# Minibinder variants against a Mesonia YceI-like protein

The target was the lipid/polyisoprenoid-binding YceI-like domain-containing protein from Mesonia.

Target sequence: MINLIVKLVFFLAIAQTYAQSGTVRIEVRTNVNKFTCSCDEESFVCREFDANQKVLKLPLASFSCPKRMIEKDLVELFEAEKYPHISIEIIDYVESNSIISAAIKITIKEVEKVYQLQLGETYDSEGFYFTGSQELNLTDYHIEPPVKALGLVKVKPVVDIEFRIPEEFVIN

Starting minibinder sequence: MDVDPREIREFVINLARLLRGAPSPEDFKRILREALSYAEDILEEIIKDPELREIMERIIELYRALQ

Here is the predicted structure of the unmutated complex.
Amino acid sequence: MINLIVKLVFFLAIAQTYAQSGTVRIEVRTNVNKFTCSCDEESFVCREFDANQKVLKLPLASFSCPKRMIEKDLVELFEAEKYPHISIEIIDYVESNSIISAAIKITIKEVEKVYQLQLGETYDSEGFYFTGSQELNLTDYHIEPPVKALGLVKVKPVVDIEFRIPEEFVIN
Amino acid sequence: MDVDPREIREFVINLARLLRGAPSPEDFKRILREALSYAEDILEEIIKDPELREIMERIIELYRALQ
């Protein structure tokens, strides 16, 4: 009896680890390389505004980067003490001939910007997901890219946000 | 991502130059730590070039000597 319960809990933990959850990734480029910071679905916060308007909140403290120094810099540069989340909102979308065209508002710090892009859709055992990518310029959000090692490493101001987000978090 | 091999070479040479001019062991360690924290993955490209590999090996030896 106890061995069966332990095996069931272990199996569920493994299944949860292998489940392909949603994610939001920020791909950063420097003069010499690139790296990715990511926030996984387990950390997503969904807030509902004015009847049927949903906003996806991504806690900055939940982003995982390749090194702890980068994680600290992300939190500091995005001023996470004052603005603890990145927000993503689908303002409108239209599906025609299996193409989803959407207006997406991305909020970082005090700045909101609306982007027009085509979304993909994926389906798995966990549900329906929107997929897509969007270039952002950090300077538009009043974020200066970091310069490290006395200028030897220069982070470029344009980053790519790639996302796979559950549809239920952003639409009704 | 395709990084120009000249960018990698320039990075190594300039890193060595900066570390040679570091005013203290603490500044040496900080410069190297920042470079490796943001760009460590280029080490795989560095070791493919014997000249750059030798430069990096000397830098690492100096780092170990400073503790």

All structures and binding effects described here came from computation, not from measurement.

## Tyr38, Phe11 and their neighbours

The first variant changed the binder's glutamate 34 to aspartate, alanine 35 to methionine and tyrosine 38 to lysine, all in helix 2. Glu34 had hydrogen-bonded to the backbone of the target's Ala149, which Ala35 grazed. Tyr38 had lain among the target's Phe35, Met69, Ile70, Lys148 and Val155, hydrogen-bonding to Asp73. Predicted affinity fell sharply, and the starting design remained the current lead. No reliable pose emerged, but lysine probably could not fill the space of an aromatic ring.

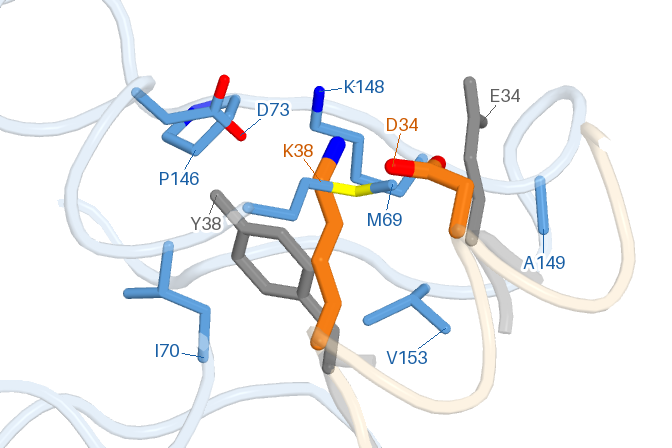
Tyrosine 38 to lysine and glutamate 34 to aspartate, overlaid on the earlier pose near Met69, Asp73 and Ala149, with old side chains gray, new ones orange and target residues blue. Throughout, dashed lines are the polar contacts of just the one model drawn; some don't hold up in repeat predictions, and the text doesn't count them.

Next came phenylalanine 11 to serine and leucine 18 to phenylalanine in helix 1, with alanine 35 to glutamate. Phe11 had rested on the target's Val32, Leu152 and Val153, and Leu18 on its Leu150 and Leu152. This variant was a far poorer predicted binder and could not be placed with confidence. Small, polar serine plausibly left that greasy patch uncovered.

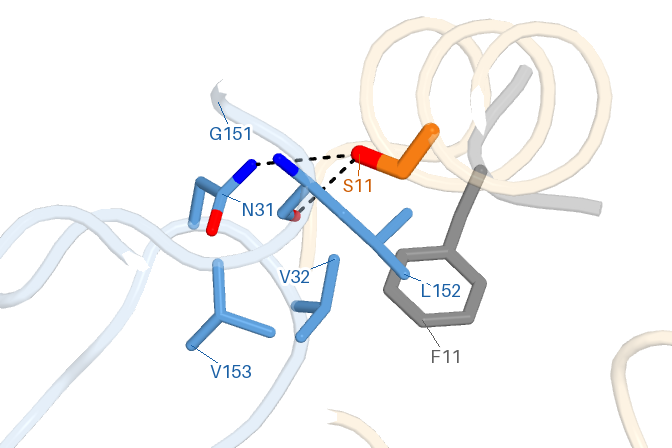
Phenylalanine 11 to serine, beside the target's Val32, Leu152 and Val153.

Another variant combined phenylalanine 11 to tyrosine, alanine 39 to glycine and isoleucine 42 to asparagine. All three original residues had touched the target's Val32, Ala39 only lightly. The combination was predicted to be very harmful. Its pose was uncertain, though added polarity around a valine and a helix-loosening glycine were both possible causes.

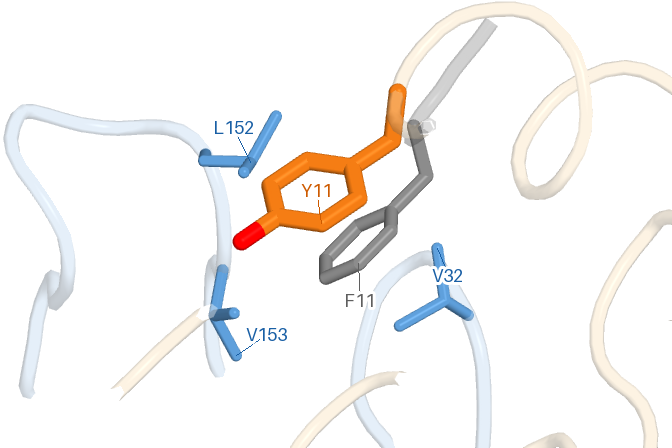
Phenylalanine 11 to tyrosine, overlaid on the earlier pose by the target's Val32, Leu152 and Val153.

Phenylalanine 11 to tyrosine was then joined by leucine 18 to proline and tyrosine 38 to methionine. These positions had covered the target's Val32, Leu152 and the surface around Met69. The variant was predicted to bind much more weakly and had no dependable pose. Proline may have disrupted helix 1, and methionine lacked the hydroxyl suited to the target's Asp73.

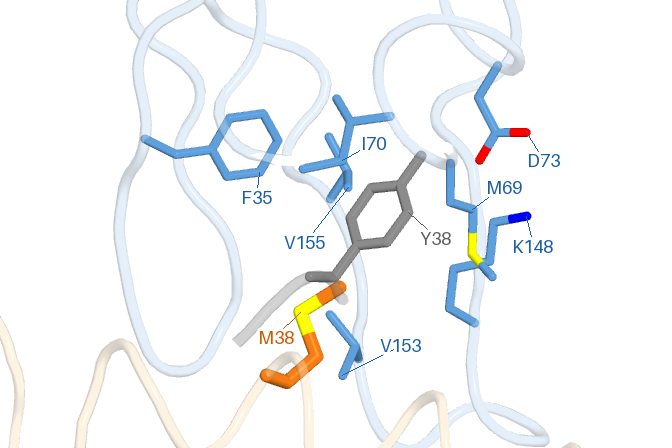
Tyrosine 38 to methionine, overlaid on the earlier pose among the target's Phe35, Met69, Ile70 and Asp73.

## Helix 1 and the target's Leu152

Phenylalanine 11 to methionine and leucine 15 to lysine altered side chains that had both leaned on the target's Leu152. Together they were predicted to impair binding severely. The new contacts could not be established, but a charge beside the target's leucine seemed a likely liability.

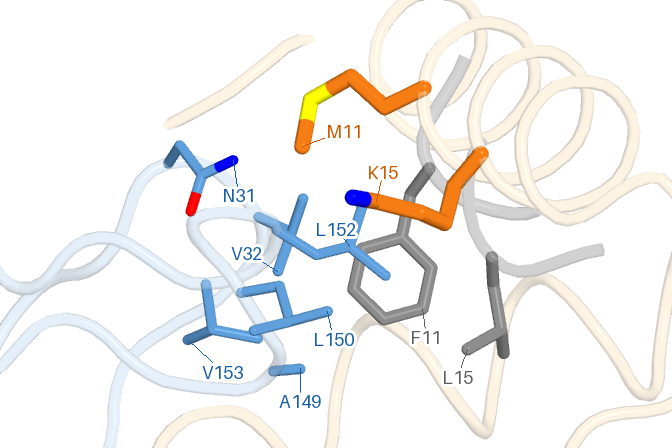
Phenylalanine 11 to methionine and leucine 15 to lysine, overlaid on the earlier pose near the target's Val32 and Leu152.

Valine 3 to isoleucine, in the binder's opening loop, was paired with leucine 18 to glutamine. Val3 had touched the target's Val32, and Leu18 its Leu150 and Leu152. The result was a poorer predicted binder with an unsettled pose. Glutamine's polar amide may have been a bad partner for the target's leucines.

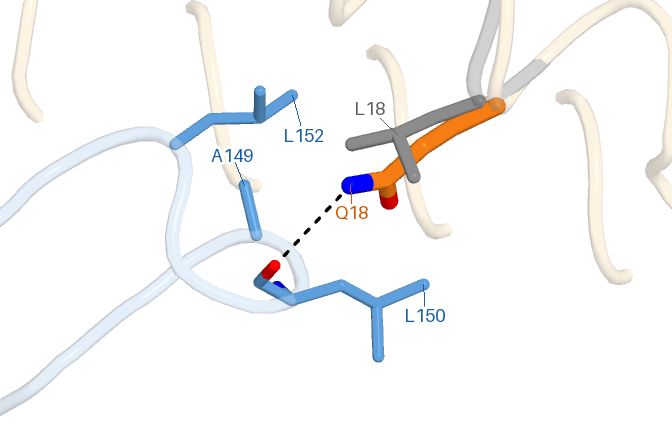
Leucine 18 to glutamine, near the target's Ala149, Leu150 and Leu152.

The following variant carried leucine 15 to glutamate and glutamate 40 to serine. Leu15 had contacted the target's Leu152, while Glu40 had formed a salt bridge with its Lys67. Predicted affinity fell steeply, and no trustworthy pose was found. Serine could not supply the charge pairing, and glutamate, like lysine before it, probably suited the nonpolar site at position 15 badly.

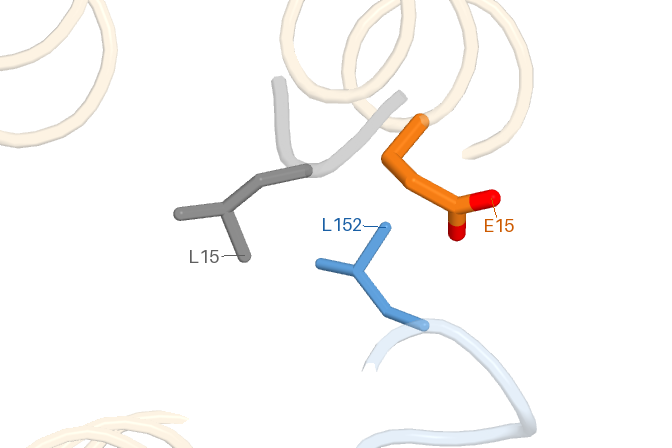
Leucine 15 to glutamate, overlaid on the earlier pose beside the target's Leu152.

Phenylalanine 11 to methionine and leucine 18 to glutamine were also tried together, at positions that had shared the target's Leu152. The pair was predicted to be harmful, and its placement was unclear. The drop was milder than when Met11 accompanied Lys15, hinting that a charge at position 15 cost more than an amide at 18.

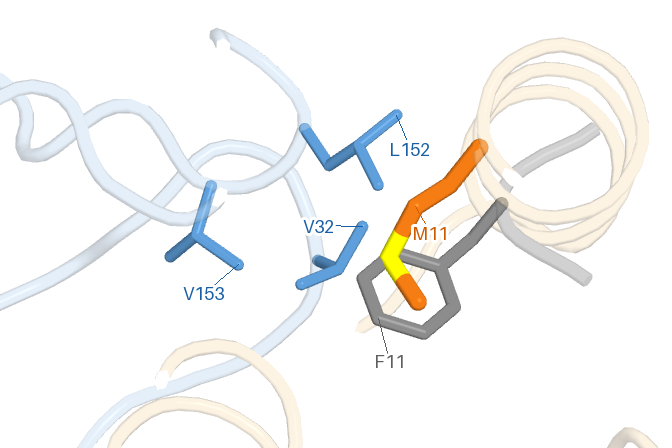
Phenylalanine 11 to methionine, near the target's Val32, Leu152 and Val153.

## Helix 2 and the target's Met69 and Ala149

Leucine 18 to phenylalanine came next, with glutamate 34 to methionine and tyrosine 38 to leucine. Leu18 had met the target's Leu150 and Leu152, while Glu34 and Tyr38 had hydrogen-bonded to its Ala149 and Asp73, respectively. The variant was a much poorer predicted binder, without a well-defined pose. Nonpolar side chains could not make those bonds, so greasiness alone was probably insufficient here.

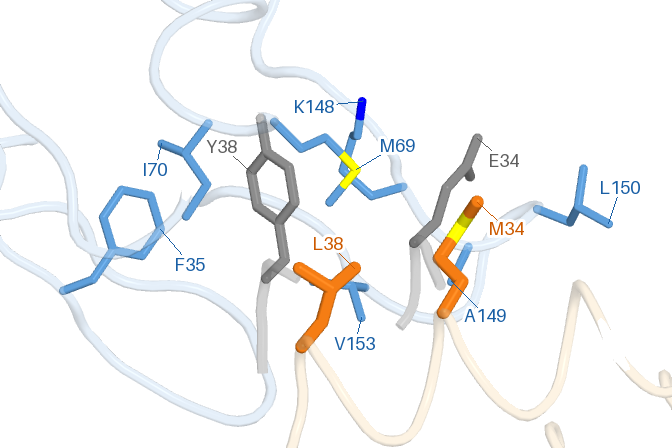
Tyrosine 38 to leucine and glutamate 34 to methionine, near the target's Met69, Lys148 and Ala149.

Alanine 35 to tyrosine and tyrosine 38 to glutamate moved the aromatic ring along the helix. Ala35 had just brushed the target's Ala149 and Val153, and Tyr38 had reached its Asp73. These replacements were predicted to impair binding greatly. With no firm pose, crowding at position 35 and repulsion between Glu38 and the target's Asp73 remained conjectures.

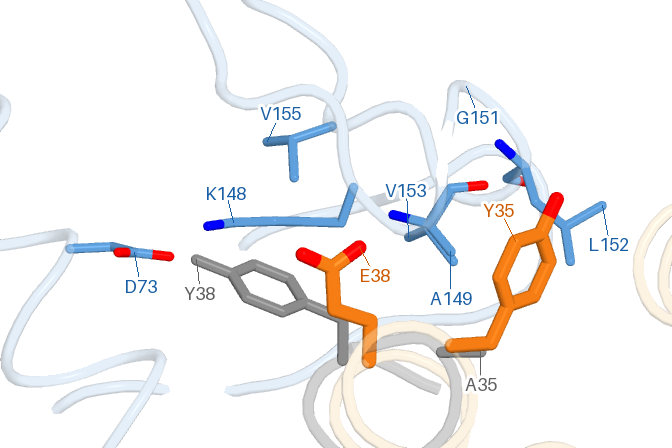
Tyrosine 38 to glutamate and alanine 35 to tyrosine, overlaid on the earlier pose near the target's Asp73, Ala149 and Val153.

Glutamate 7 to aspartate, isoleucine 31 to valine and tyrosine 38 to phenylalanine each trimmed a side chain. Glu7 had skimmed the target's Asn31 and Val32, Ile31 had met its Ala149 and Leu150, and Tyr38 had bonded to its Asp73. The variant was predicted to bind more weakly, and its pose was doubtful. It fared less badly than those with nonaromatic residues at position 38, suggesting that the ring helped and the hydroxyl might add to it.

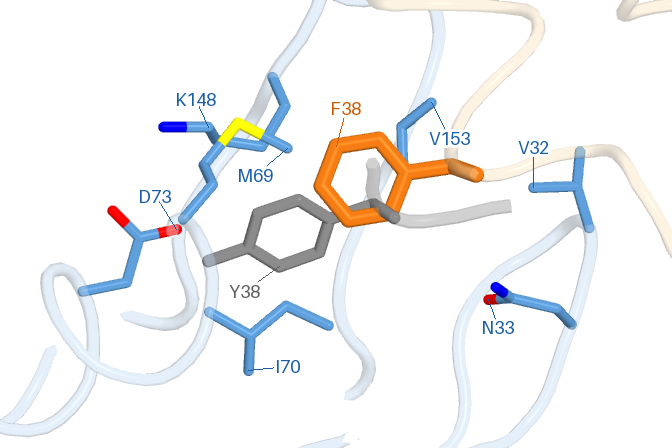
Tyrosine 38 to phenylalanine, among the target's Met69, Ile70, Asp73 and Lys148.

## In and around the Val32 patch

Isoleucine 13 to tyrosine, in helix 1, and isoleucine 47 to asparagine, in helix 2, changed residues that had made no consistent contact with the target. Predicted affinity rose greatly, and this variant became the current lead.

Neither new residue engaged the target steadily. Elsewhere, the binder's Glu7 settled against the target's Asn31, Ile8 met Val32, and Ser37 gained a backbone hydrogen bond with Lys67. The binder's Phe11, Leu18 and Ile31 lost touch with Val153, Leu150 and Ala149, respectively. The pair may have adjusted how the helices sat, but the contacts did not clearly explain the gain or assign it to either replacement.

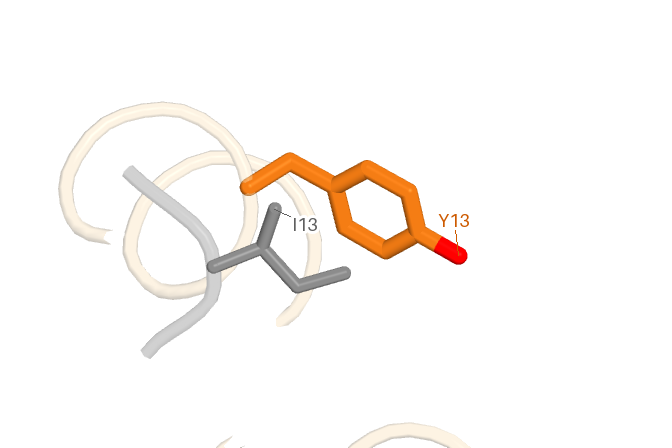
Isoleucine 13 to tyrosine, with no target residue near enough to draw.

On this new background came glutamate 7 to arginine, phenylalanine 11 to histidine and leucine 36 to aspartate. Glu7 had contacted the target's Asn31, Phe11 its Val32 and Leu152, and Leu36, faintly, its Lys67. The set was predicted to be very harmful. Arg7 only grazed Asn31, His11 kept Val32 but lost Leu152, and the binder's Ile8 contact and Ser37 hydrogen bond disappeared. Asp36 formed a salt bridge with the target's Lys67, which apparently could not offset the thinner nonpolar cover.

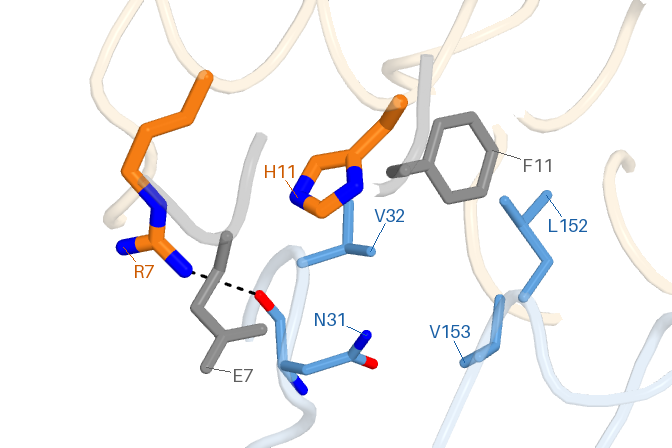
Phenylalanine 11 to histidine and glutamate 7 to arginine, near the target's Asn31, Val32 and Leu152.

Phenylalanine 11 to leucine, isoleucine 31 to valine and glutamate 34 to aspartate were tested together. In the current lead, Phe11 had touched the target's Val32 and Leu152, Ile31 its Leu150, and Glu34 its Ala149. The variant was predicted to bind far more weakly. The smaller residues kept those partners and some new contacts appeared, but the binder's Leu18 left Leu152 and Ser37 lost its bond with Lys67. Shorter side chains may have shifted the fit.

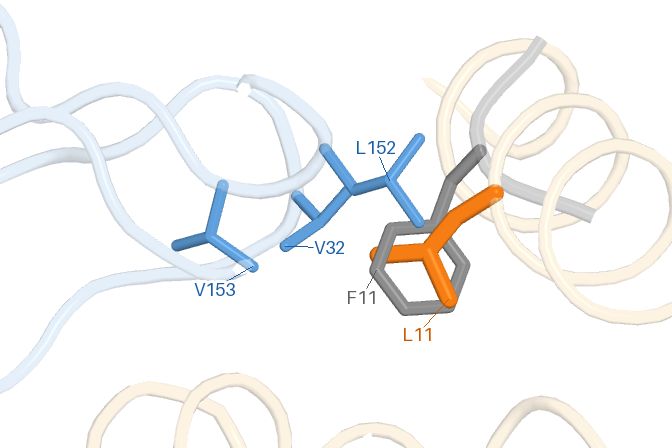
Phenylalanine 11 to leucine, beside the target's Val32, Leu152 and Val153.

Isoleucine 8 to tryptophan, in helix 1, came with aspartate 27 to glutamate and phenylalanine 28 to tyrosine, in helix 2. Ile8 had lain against the target's Val32, while the others had no lasting target contact. The combination was predicted to improve binding and became the current lead. Trp8 stayed against Val32 and added a hydrogen bond to its backbone, whereas Glu27 and Tyr28 remained out of steady contact. Tryptophan's broad ring and NH donor offered a plausible explanation, although that replacement was never tested alone.

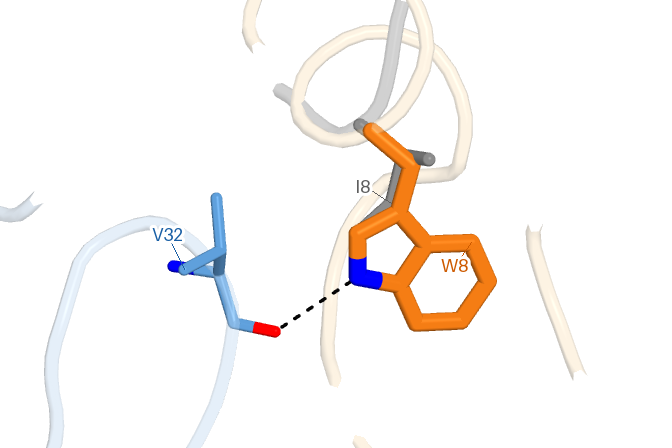
Isoleucine 8 to tryptophan, beside the target's Val32.

## Around the target's Asn33, Leu150 and Leu152

Arginine 30 to methionine and alanine 39 to lysine were made in the updated lead. Arg30 had skirted the target's Leu150, and Ala39 its Val32 and Asn33. Predicted affinity fell heavily, and the variant had no reliable placement. There may have been too little room for a long, charged side chain at position 39.

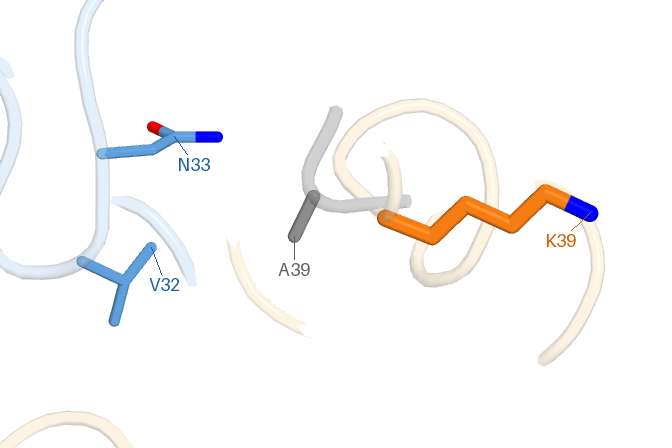
Alanine 39 to lysine, overlaid on the earlier pose by the target's Val32 and Asn33.

Leucine 15 to methionine was combined with aspartate 41 to threonine. Leu15 had rested on the target's Leu152, and Asp41 had nestled against its Asn33 with a hydrogen bond. This was a far poorer predicted binder. Met15 still reached Leu152 and Thr41 kept a hydrogen bond, but neither Thr41 nor the binder's Ile42 lay closely against Asn33. A looser fit there may have contributed.

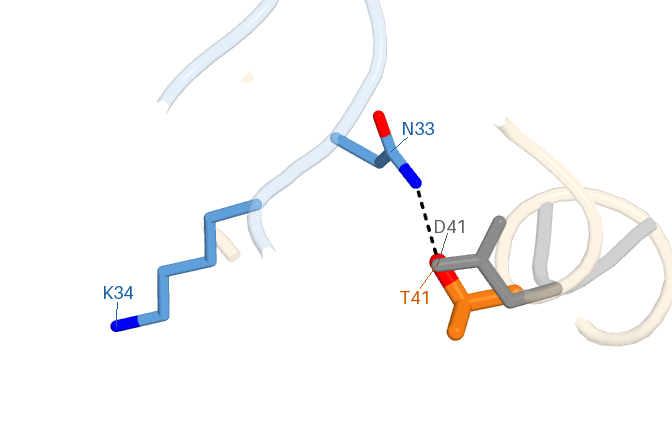
Aspartate 41 to threonine, near the target's Asn33 and Lys34.

Leucine 15 to phenylalanine, isoleucine 31 to valine and glutamate 34 to asparagine changed residues that had contacted the target's Leu152, Leu150 and Ala149, respectively. They were predicted to impair binding strongly. Each kept its partner, and the binder's Tyr38 gained contact with Ile70, but Ser37 again lost its hydrogen bond with Lys67. These modest shifts did not fully account for so large a drop.

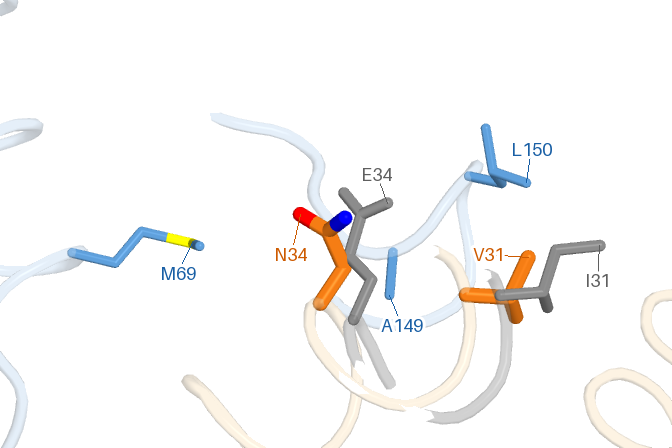
Glutamate 34 to asparagine and isoleucine 31 to valine, near the target's Met69, Ala149 and Leu150.

## The resulting interface

The best design overall carried isoleucine 13 to tyrosine and isoleucine 47 to asparagine, followed by isoleucine 8 to tryptophan, aspartate 27 to glutamate and phenylalanine 28 to tyrosine. It was a far better predicted binder than the start, with a confidently modelled interface.

Final sequence: MDVDPREWREFVYNLARLLRGAPSPEEYKRILREALSYAEDILEEINKDPELREIMERIIELYRALQ

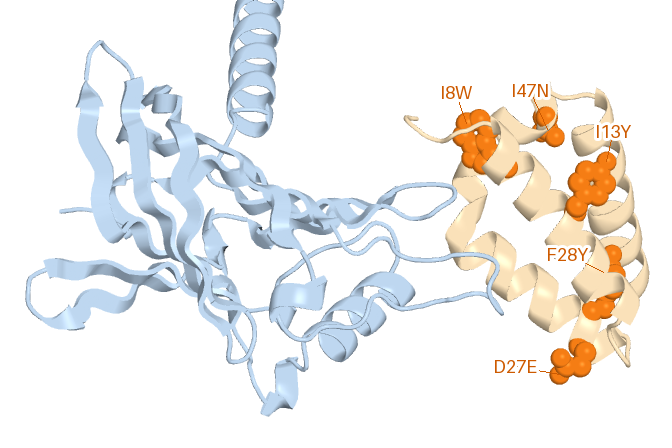
The whole final complex, with the target pale blue, the binder pale orange and side chains that differ from the start as orange spheres.

Because replacements were always grouped, preferences at single positions were inferences. The predictions favored nonpolar cover for the target's Val32, Leu150 and Leu152, supplied by the binder's Phe11, Leu15, Leu18, Ile31 and Ile42, with Trp8 also bonding to the Val32 backbone. At position 38 they favored tyrosine, its ring against the target's Met69 and Lys148 and its hydroxyl toward Asp73. They also favored keeping the binder's Glu34 against Ala149, Glu40 paired with Lys67 and Asp41 bonded to Asn33, along with Ser37's backbone bond with Lys67.

The predictions disfavored variants with polar or charged residues in the nonpolar patch, a nonaromatic residue at 38, or large side chains in place of Ala35 or Ala39. Even conservative replacements at 11, 15, 31 and 34 appeared only in poorer predicted binders. Both predicted gains included changes outside the contact surface, which made such positions worth exploring while the central contacts were kept.